Self-test: reading an antibody interface on a YugN-like protein

A histidine in a loop is the most distinctive residue of this site: it is aromatic, it can form hydrogen bonds, and it is mostly uncharged at neutral pH. Around it lie greasy strand residues, a lysine and several arginines. The target is a YugN-like family protein from Thermoactinomycetaceae, and the binder is an antibody Fv. Both the structures and the outcomes below come from computer modelling; nothing was measured.

Target sequence: MRLLAKRITGIVCPRRVIDQTLTSQGFVRRRQHPPVYDIQIEDVASGTVYRLRIPTDSPHPDLGSSDETLLRLGPPSIRCNKSMKGHLRNQPIPSSVLTAANEKIAEIASYLRTPSYR
Starting antibody: VH: EVQLVQSGAEVKKPGSSVKVSCKASGYISPYDIVHWVRQAPGQGLEWIGYIIPGYGLTKYAQKFQGRVTLTSDKSTSTAYMELSSLRSEDTAVYYCARGDFIFLTPVVWGQGTTVTVSS VL: DIQMTQSPSSLSASVGDRVTITCRASEHVYNLVSWYQQKPGKVPKLLIYNADELEEGVPSRFSGSGSGTDFTLTISSLQPEDVATYYCQHTYDAPFTFGQGTRLEIK

Structure prediction before any mutation:
Amino acid sequence: MRLLAKRITGIVCPRRVIDQTLTSQGFVRRRQHPPVYDIQIEDVASGTVYRLRIPTDSPHPDLGSSDETLLRLGPPSIRCNKSMKGHLRNQPIPSSVLTAANEKIAEIASYLRTPSYR
Amino acid sequence: EVQLVQSGAEVKKPGSSVKVSCKASGYISPYDIVHWVRQAPGQGLEWIGYIIPGYGLTKYAQKFQGRVTLTSDKSTSTAYMELSSLRSEDTAVYYCARGDFIFLTPVVWGQGTTVTVSS
Amino acid sequence: DIQMTQSPSSLSASVGDRVTITCRASEHVYNLVSWYQQKPGKVPKLLIYNADELEEGVPSRFSGSGSGTDFTLTISSLQPEDVATYYCQHTYDAPFTFGQGTRLEIK
């Protein structure tokens, strides 16, 4: 099982739409420019916390920072946060965490690929 | 469904300019990207540039910078490409293409406009 | 500028053959590659977008694969109506360049 990153990579939407959709799905926008969106996913079995990150870029660099600025979703990634005092490194991502991440990706793809917002 | 209808064929002399229109039928979003692409006889596809009418944003391939101008008229759902200082190597079929999805990919293509530049 | 290099430049195959056309980007373009079919005397038609997603109405014998710099268009069982020139294109950073094209003919 792997992260289904291609389902959202390359989607272009107004900043407002991306921000509303991702935050409604529980993502937190970071203060980077262009913005990055993070959500934490806990593996209940081990207590290990993972972070699913969705980066963005600007397909037209001359755009300002308005809510109508177009942003493009970059490839999502997932990594271990080691929130449990972990000295563990490079652990494989549990299938339950990948399943949860892929469900979030599927929800985002469903909302953003629907023409109703355009 | 969206269809793109382009203006008719043009015969031009070197040094002149040409303005090709691309009218959309049906609903279009001002946020949709409109690409312009050309194809010289027997040659491949060459990307010229795009316009995003809702933002008034344009991008041109470096080769055409300074000679091409892309514009749009939202009231008539029409995009325009003007190419100036025409040379014989500008002889080509010129296409407009619009994305129907949230990706930048050209999806719906116009029928093409033949521009012939000869003395 | 990102260059897209297709191979082969031309190809002759028999009906029923599996046909493979490749496209290489000079820089990493993620999965932001599309494939077009242009039949003689016709306008280009989108087949595949985002490297491997089939456009609505395109026969399932067409498929795409790849990410990064190496991309492939496959026709699983060539049909007579597939005679065309095929182009790849990236849409990562402008200019959104096309490959040089692959001319496909039936033996």

Binder residues carry the prefix H: (heavy chain) or L: (light chain); target residues have none. Numbering simply runs along each chain as shown. The histidine is H60. Each step tests one swap or several against the template, the best design so far, which at first is the starting antibody. Try to guess each result before reading it.

Step 1. What follows from L to R at position H:57 and T to R at position H:58, both in CDR-H2, with L to Y at position H:104 in CDR-H3?
Result: the trio is predicted to strongly destabilize the complex, so the template stays. H:L57 packed on H60 and L63, H:T58 gave H60 a backbone hydrogen bond, and H:L104 packed on V12. The model finds no reliable pose for the variant. Charged arginine probably suits greasy L63 poorly, but the swaps cannot be separated.

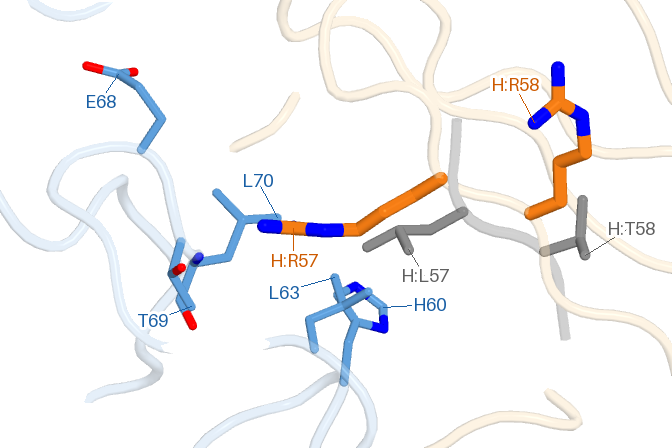
Close-up of H: L57R and T58R near target residues H60, L63 and L70, with the old side chains gray, the new ones orange and the target blue. The close-ups each come from a single predicted structure, whose polar contacts are dashed; the discussion ignores those that don't recur across predictions.

Step 2. In CDR-H3, what do I to T at position H:102 and F to Y at position H:103 do together?
Result: a large predicted loss; the pair is rejected. H:I102 packed on I11 and R113 and shared a backbone-to-backbone hydrogen bond with V12, while H:F103 packed on G10, I11 and R113. With no dependable pose to read, the contacts cannot say which swap is responsible.

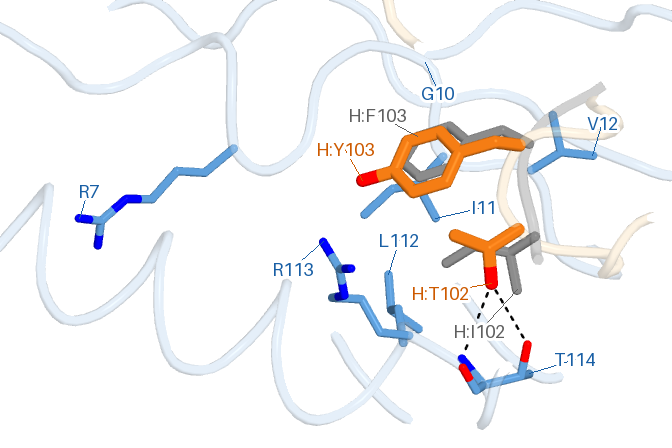
Close-up of H: I102T and F103Y near target residues G10, I11, V12 and R113.

Step 3. What does D to G at position L:52, in CDR-L2, do on its own?
Result: this single swap is predicted to destabilize the complex strongly, and the template keeps its aspartate. L:D52 formed a salt bridge with K6. Glycine has no charged side chain to offer the lysine, which probably accounts for much of the loss, though the variant's pose is too uncertain to inspect.

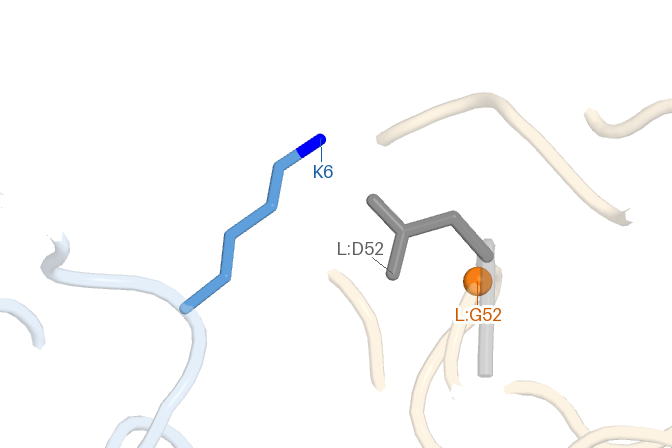
Close-up of L: D52G beside target residue K6.

Step 4. How does the complex respond to Y to F at position H:31 in CDR-H1, plus Y to R at position H:50 and I to L at position H:52 in CDR-H2?
Result: much worse by prediction, and nothing is carried forward. H:Y50 packed on H60, whereas H:Y31 only grazed E68 and R118, and H:I52 only grazed L70. Trading an aromatic ring for a charged chain beside H60 may hurt, but the variant has no trustworthy pose and the three swaps came together.

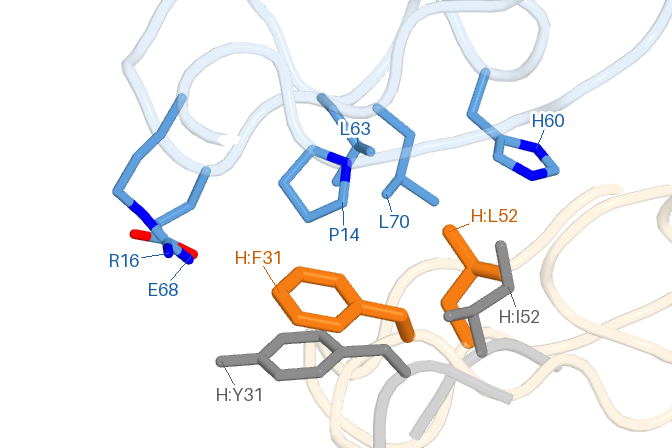
Close-up of H: Y31F and I52L near target residues P14, H60, E68 and L70.

Step 5. R72 is positively charged. Does Y to E at position L:92, in CDR-L3, exploit that?
Result: the swap is predicted to destabilize the complex strongly; the tyrosine stays. L:Y92 packed on R72 and also gave it a backbone hydrogen bond. Glutamate brings the opposite charge but no aromatic ring, so the ring's packing probably matters more here. No confident new contacts emerge.

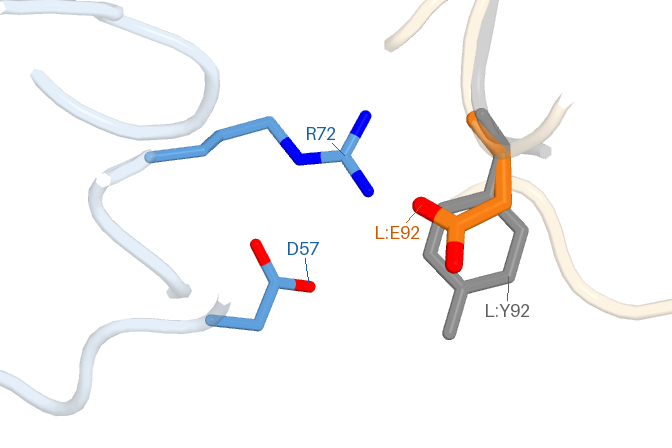
Close-up of L: Y92E, laid onto the earlier design's pose, near target residues D57 and R72.

Step 6. What does Y to R at position H:55, in CDR-H2, change?
Result: the complex is predicted to be about as stable as before, so the template is kept. H:Y55 packed on E68 and L70, and its side chain hydrogen-bonded to the backbone of E68. H:R55 keeps that hydrogen bond and the E68 packing, adds a salt bridge with D62, and loses L70. Elsewhere, H:D32 loses its salt bridge with R118 and H:L57 its packing on L63. These gains and losses plausibly cancel.

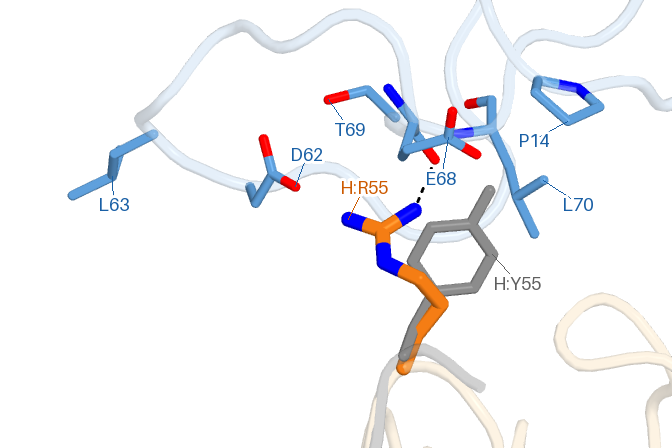
Close-up of H: Y55R near target residues D62, L63, E68 and L70.

Step 7. What if Y to E at position L:92 is joined by T to Q at position L:91, its neighbor in CDR-L3?
Result: again a strong predicted destabilization, and neither swap is kept. L:T91 and L:Y92 both gave R72 backbone hydrogen bonds, and L:Y92 packed on it too. L:Y92E had already failed alone to a similar degree, so the added glutamine does not rescue it; its own effect remains unknown.

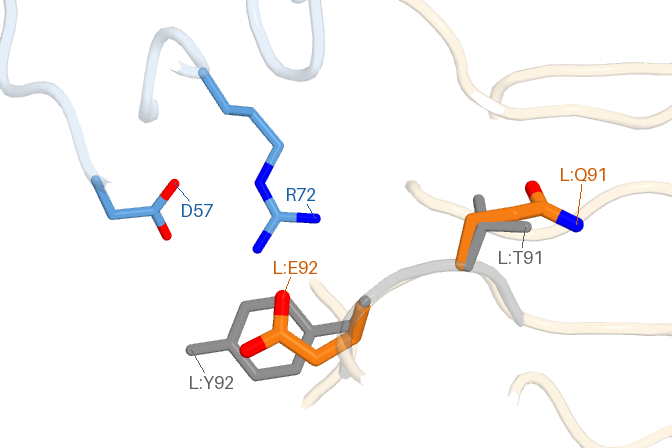
Close-up of L: T91Q and Y92E, laid onto the earlier design's pose, near target residues D57 and R72.

Step 8. What do S to G at position H:29 in CDR-H1 and I to M at position H:52 in CDR-H2 bring?
Result: together they are predicted to stabilize the complex, and both enter the template. H:I52 merely brushed L70; H:M52 packs on L70 and H60, perhaps because methionine is long and flexible. H:S29 lightly touched R118, and H:G29 touches nothing steadily. H:Y50 gains a hydrogen bond to H60, H:K59 packs on H60 and H:V2 on Y117, while the H:D32 salt bridge with R118 and the H:T58 backbone bond to H60 disappear.

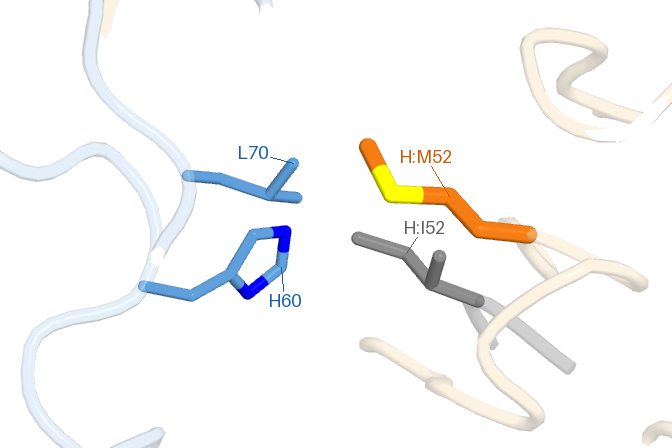
Close-up of H: I52M near target residues H60 and L70.

Step 9. What is the effect of V to D at position H:108 in CDR-H3, E to M at position L:53 in CDR-L2 and Y to M at position L:92 in CDR-L3?
Result: the trio is predicted to weaken the complex greatly, and the template is unchanged. L:E53 made a salt bridge with R113, L:Y92 packed on R72 and gave it a backbone hydrogen bond, and H:V108 hardly met Y117. Methionine cannot pair with R113 by charge, a likely cost, but no swap is isolated and no clear pose results.

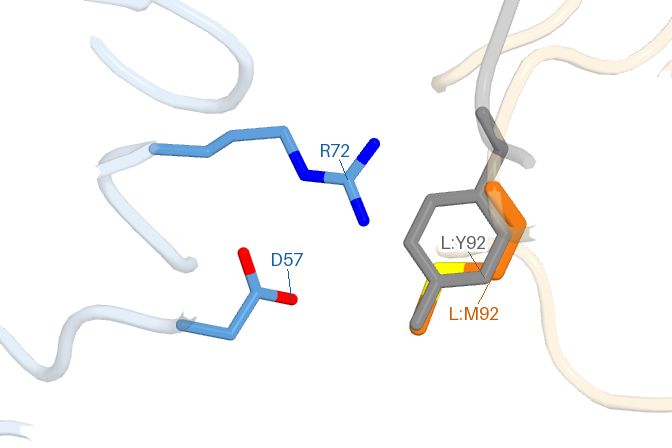
Close-up of L: Y92M near target residues D57 and R72.

Step 10. Does removing one hydroxyl matter, with Y to F at position H:55 in CDR-H2?
Result: yes, this swap is predicted to destabilize the complex, and the tyrosine remains. H:Y55 packed on L70, but H:F55 packs on E68, a charged and probably poorer partner for a greasy ring. H:Y31 gains a hydrogen bond to E68 and H:F101 packs on Y117, yet H:V2, H:R98 and H:D100 all lose their packing on Y117.

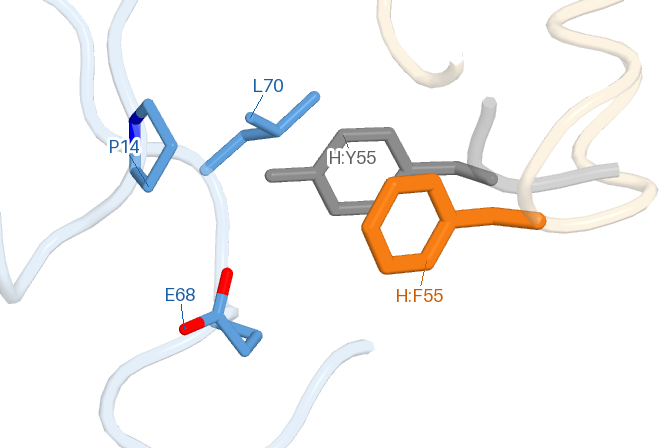
Close-up of H: Y55F near target residues P14, E68 and L70.

Step 11. What does I to T at position H:102, in CDR-H3, do without a companion?
Result: it is predicted to stabilize the complex, and threonine joins the template. H:I102 packed on R113 and T114; H:T102 packs on R113 only, and H:R98 lets go of Y117. Fewer contacts accompany a better outcome, so the contacts do not explain it.

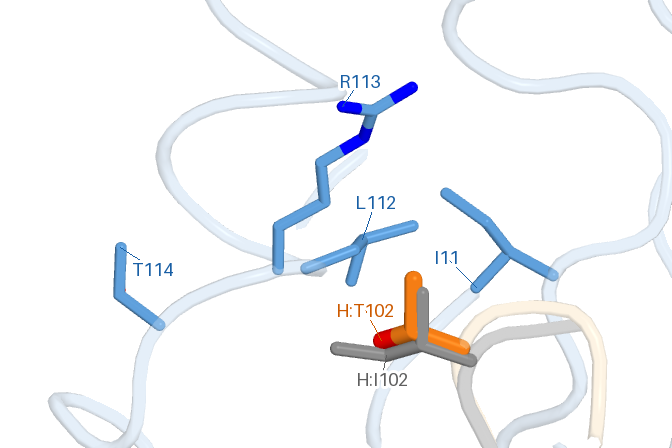
Close-up of H: I102T near target residues I11, R113 and T114.

Step 12. What happens with Y to F at position H:31 in CDR-H1, F to Y at position H:101 in CDR-H3 and Y to L at position L:30 in CDR-L1?
Result: the complex is predicted to be less stable, so all three are dropped. H:F31 still packs on P14, and L:L30 still packs on T9 and P75. H:F101 packed on V12 and L70 and had a backbone-to-backbone bond with V12; H:Y101 packs on V12 and C13 instead. H:T102 takes up that backbone bond and packs on I11, and L:L32 packs on R72, but L:N50 loses its side-chain hydrogen bond to the backbone of K6. Losing L70 may contribute; the bundle hides each share.

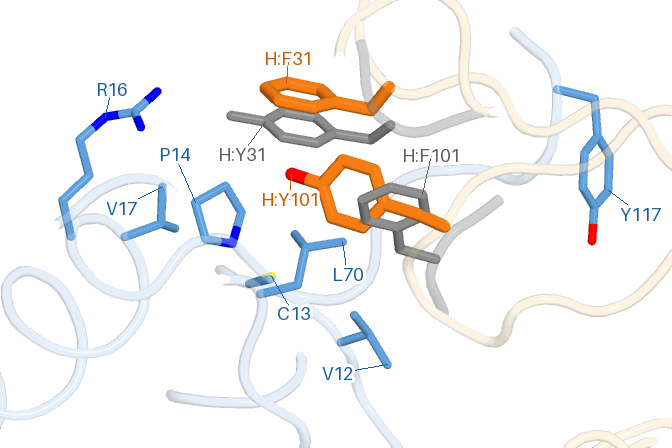
Close-up of H: Y31F and F101Y near target residues V12, C13, P14 and L70.

Step 13. How do Y to H at position H:55 in CDR-H2 and Y to S at position L:30 in CDR-L1 fare?
Result: the pair is predicted to destabilize the complex by a wide margin and is set aside. H:Y55 packed on L70, and L:Y30 on T9 and P75. Both replacements are smaller and offer less packing surface, a plausible cause, though the model gives no firm pose and the two effects are merged.

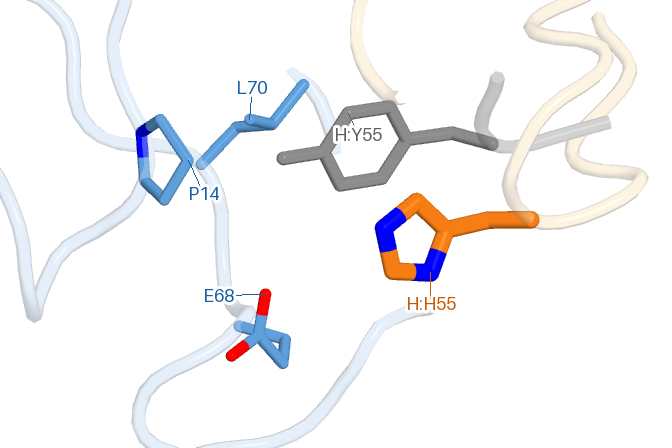
Close-up of H: Y55H near target residues P14, E68 and L70.

Step 14. What do Y to Q at position H:31 in CDR-H1 and M to L at position H:52 in CDR-H2 do?
Result: next to nothing; predicted stability is about level and the template stands. H:Y31 packed on P14, while H:Q31 just touches T114. Leucine, like methionine in this template, only skims H60 and L70. The V12 backbone bond passes from H:F101 to H:T102, which stops packing on R113, and L:G66 gains a backbone hydrogen bond to K6 as L:N50 loses its own. The changes seem to balance.

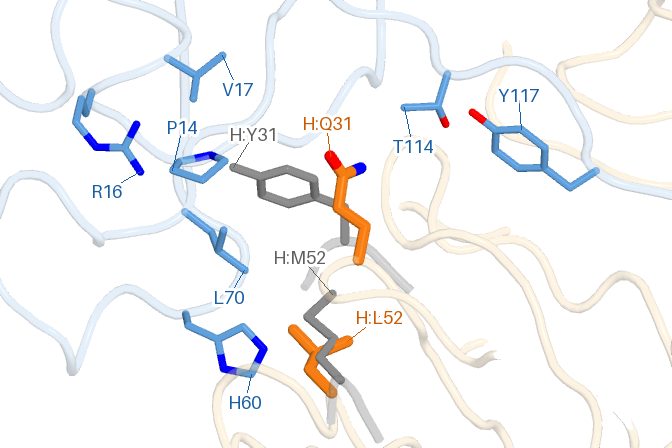
Close-up of H: Y31Q and M52L near target residues P14, H60, L70 and T114.

Step 15. What follows from Y to W at position H:31 in CDR-H1, Y to R at position H:50 in CDR-H2 and Y to K at position L:30 in CDR-L1?
Result: a severe predicted destabilization, with nothing retained. H:Y31 packed on P14, H:Y50 packed on and hydrogen-bonded to H60, and L:Y30 packed on T9 and P75. Two swaps replace aromatic rings with positive charge, which probably suits these spots poorly. No swap can be singled out, and the pose is unclear.

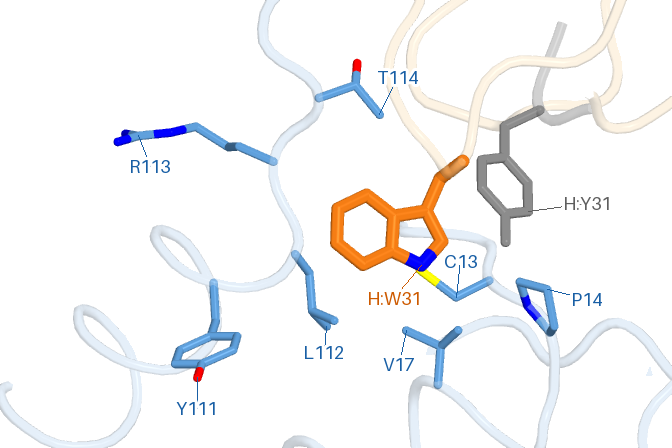
Close-up of H: Y31W near target residues C13, P14, R113 and T114.

Step 16. What do D to L at position H:100 and L to Y at position H:104, both in CDR-H3, do with N to Q at position L:31 in CDR-L1?
Result: the set is predicted to stabilize the complex, and all three swaps join the template. H:Y104 keeps the packing on V12 and adds a hydrogen bond to H60. L:Q31 still packs on K6, and its side chain now hydrogen-bonds to the backbone of K6 and T9. H:D100 barely met R118; H:L100 has no steady contact. H:Y55 gains L63, and H:T102 gains I11 and the V12 backbone bond that H:F101 gives up. H:Y50 loses its hydrogen bond to H60, and H:K59 its packing there. The new polar contacts probably help, though credit is shared.

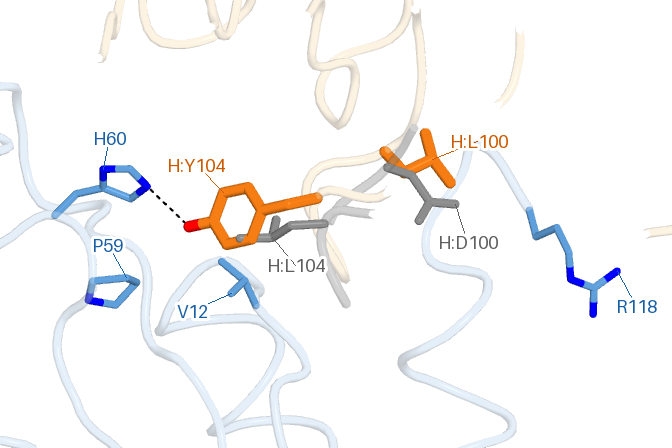
Close-up of H: D100L and L104Y near target residues V12, H60 and R118.

Step 17. What is the effect of Y to H at position H:50 in CDR-H2 with F to L at position H:101 and F to Y at position H:103 in CDR-H3?
Result: the trio is predicted to destabilize the complex and is not adopted. H:Y50 packed on H60, but H:H50 has no steady contact. H:L101 still packs on V12 and L70. H:Y103 keeps G10, I11 and R113 and adds a side-chain hydrogen bond to the backbone of R7, while H:M52 packs on H60 and L70. The lost tyrosine packing is the clearest deficit, but it is not isolated.

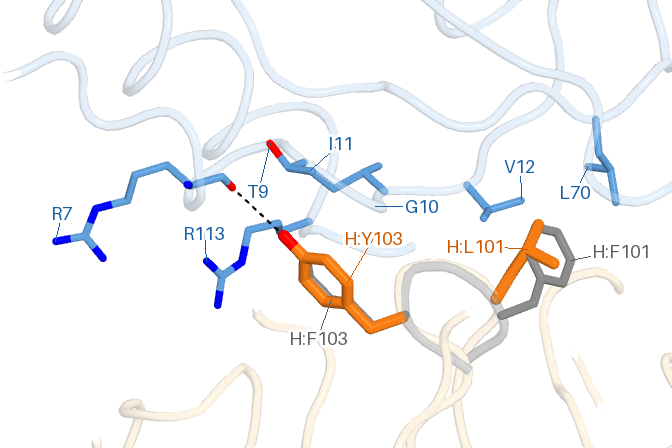
Close-up of H: F101L and F103Y near target residues R7, I11, V12, L70 and R113.

The overall best is therefore the template set at step 16, predicted to be far more stable in complex than the starting antibody. It carries H: S29G, I52M, D100L, I102T and L104Y, and L: N31Q.

Final antibody: VH: EVQLVQSGAEVKKPGSSVKVSCKASGYIGPYDIVHWVRQAPGQGLEWIGYIMPGYGLTKYAQKFQGRVTLTSDKSTSTAYMELSSLRSEDTAVYYCARGLFTFYTPVVWGQGTTVTVSS VL: DIQMTQSPSSLSASVGDRVTITCRASEHVYQLVSWYQQKPGKVPKLLIYNADELEEGVPSRFSGSGSGTDFTLTISSLQPEDVATYYCQHTYDAPFTFGQGTRLEIK

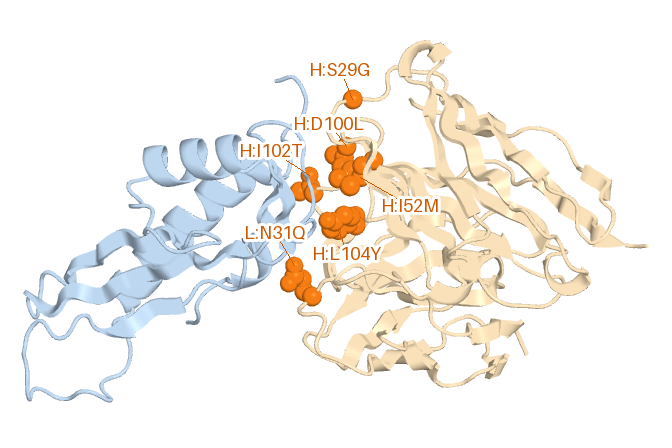
The whole final complex, target pale blue and binder pale orange, with side chains that differ from the start as orange spheres.

What does this target want from a binder? The predictions favor negative charge facing its basic residues: L:D52 for K6, where removal alone was costly, and L:E53 for R113, tested only in a bundle. Facing R72, they favor an aromatic side chain at L:92; glutamate failed there even alone. At H:55 they favor tyrosine over phenylalanine, while arginine was about equal in the first template. Around H60, tyrosine at H:50 and H:104 looks suitable, as does greasy H:L57, although every test of these positions came in a bundle. H:F101 and H:F103 supply greasy packing along the strand from G10 to V12, and H:T102 is favored in the later template for reasons the contacts leave open. L:Q31 appears useful for reaching the backbone of K6 and T9. The predictions advise against losing the acid at L:52 or the ring at L:92, and, more tentatively, against putting positive charge at H:50, H:57, H:58 or L:30. Whether any of these antibodies truly binds remains unknown.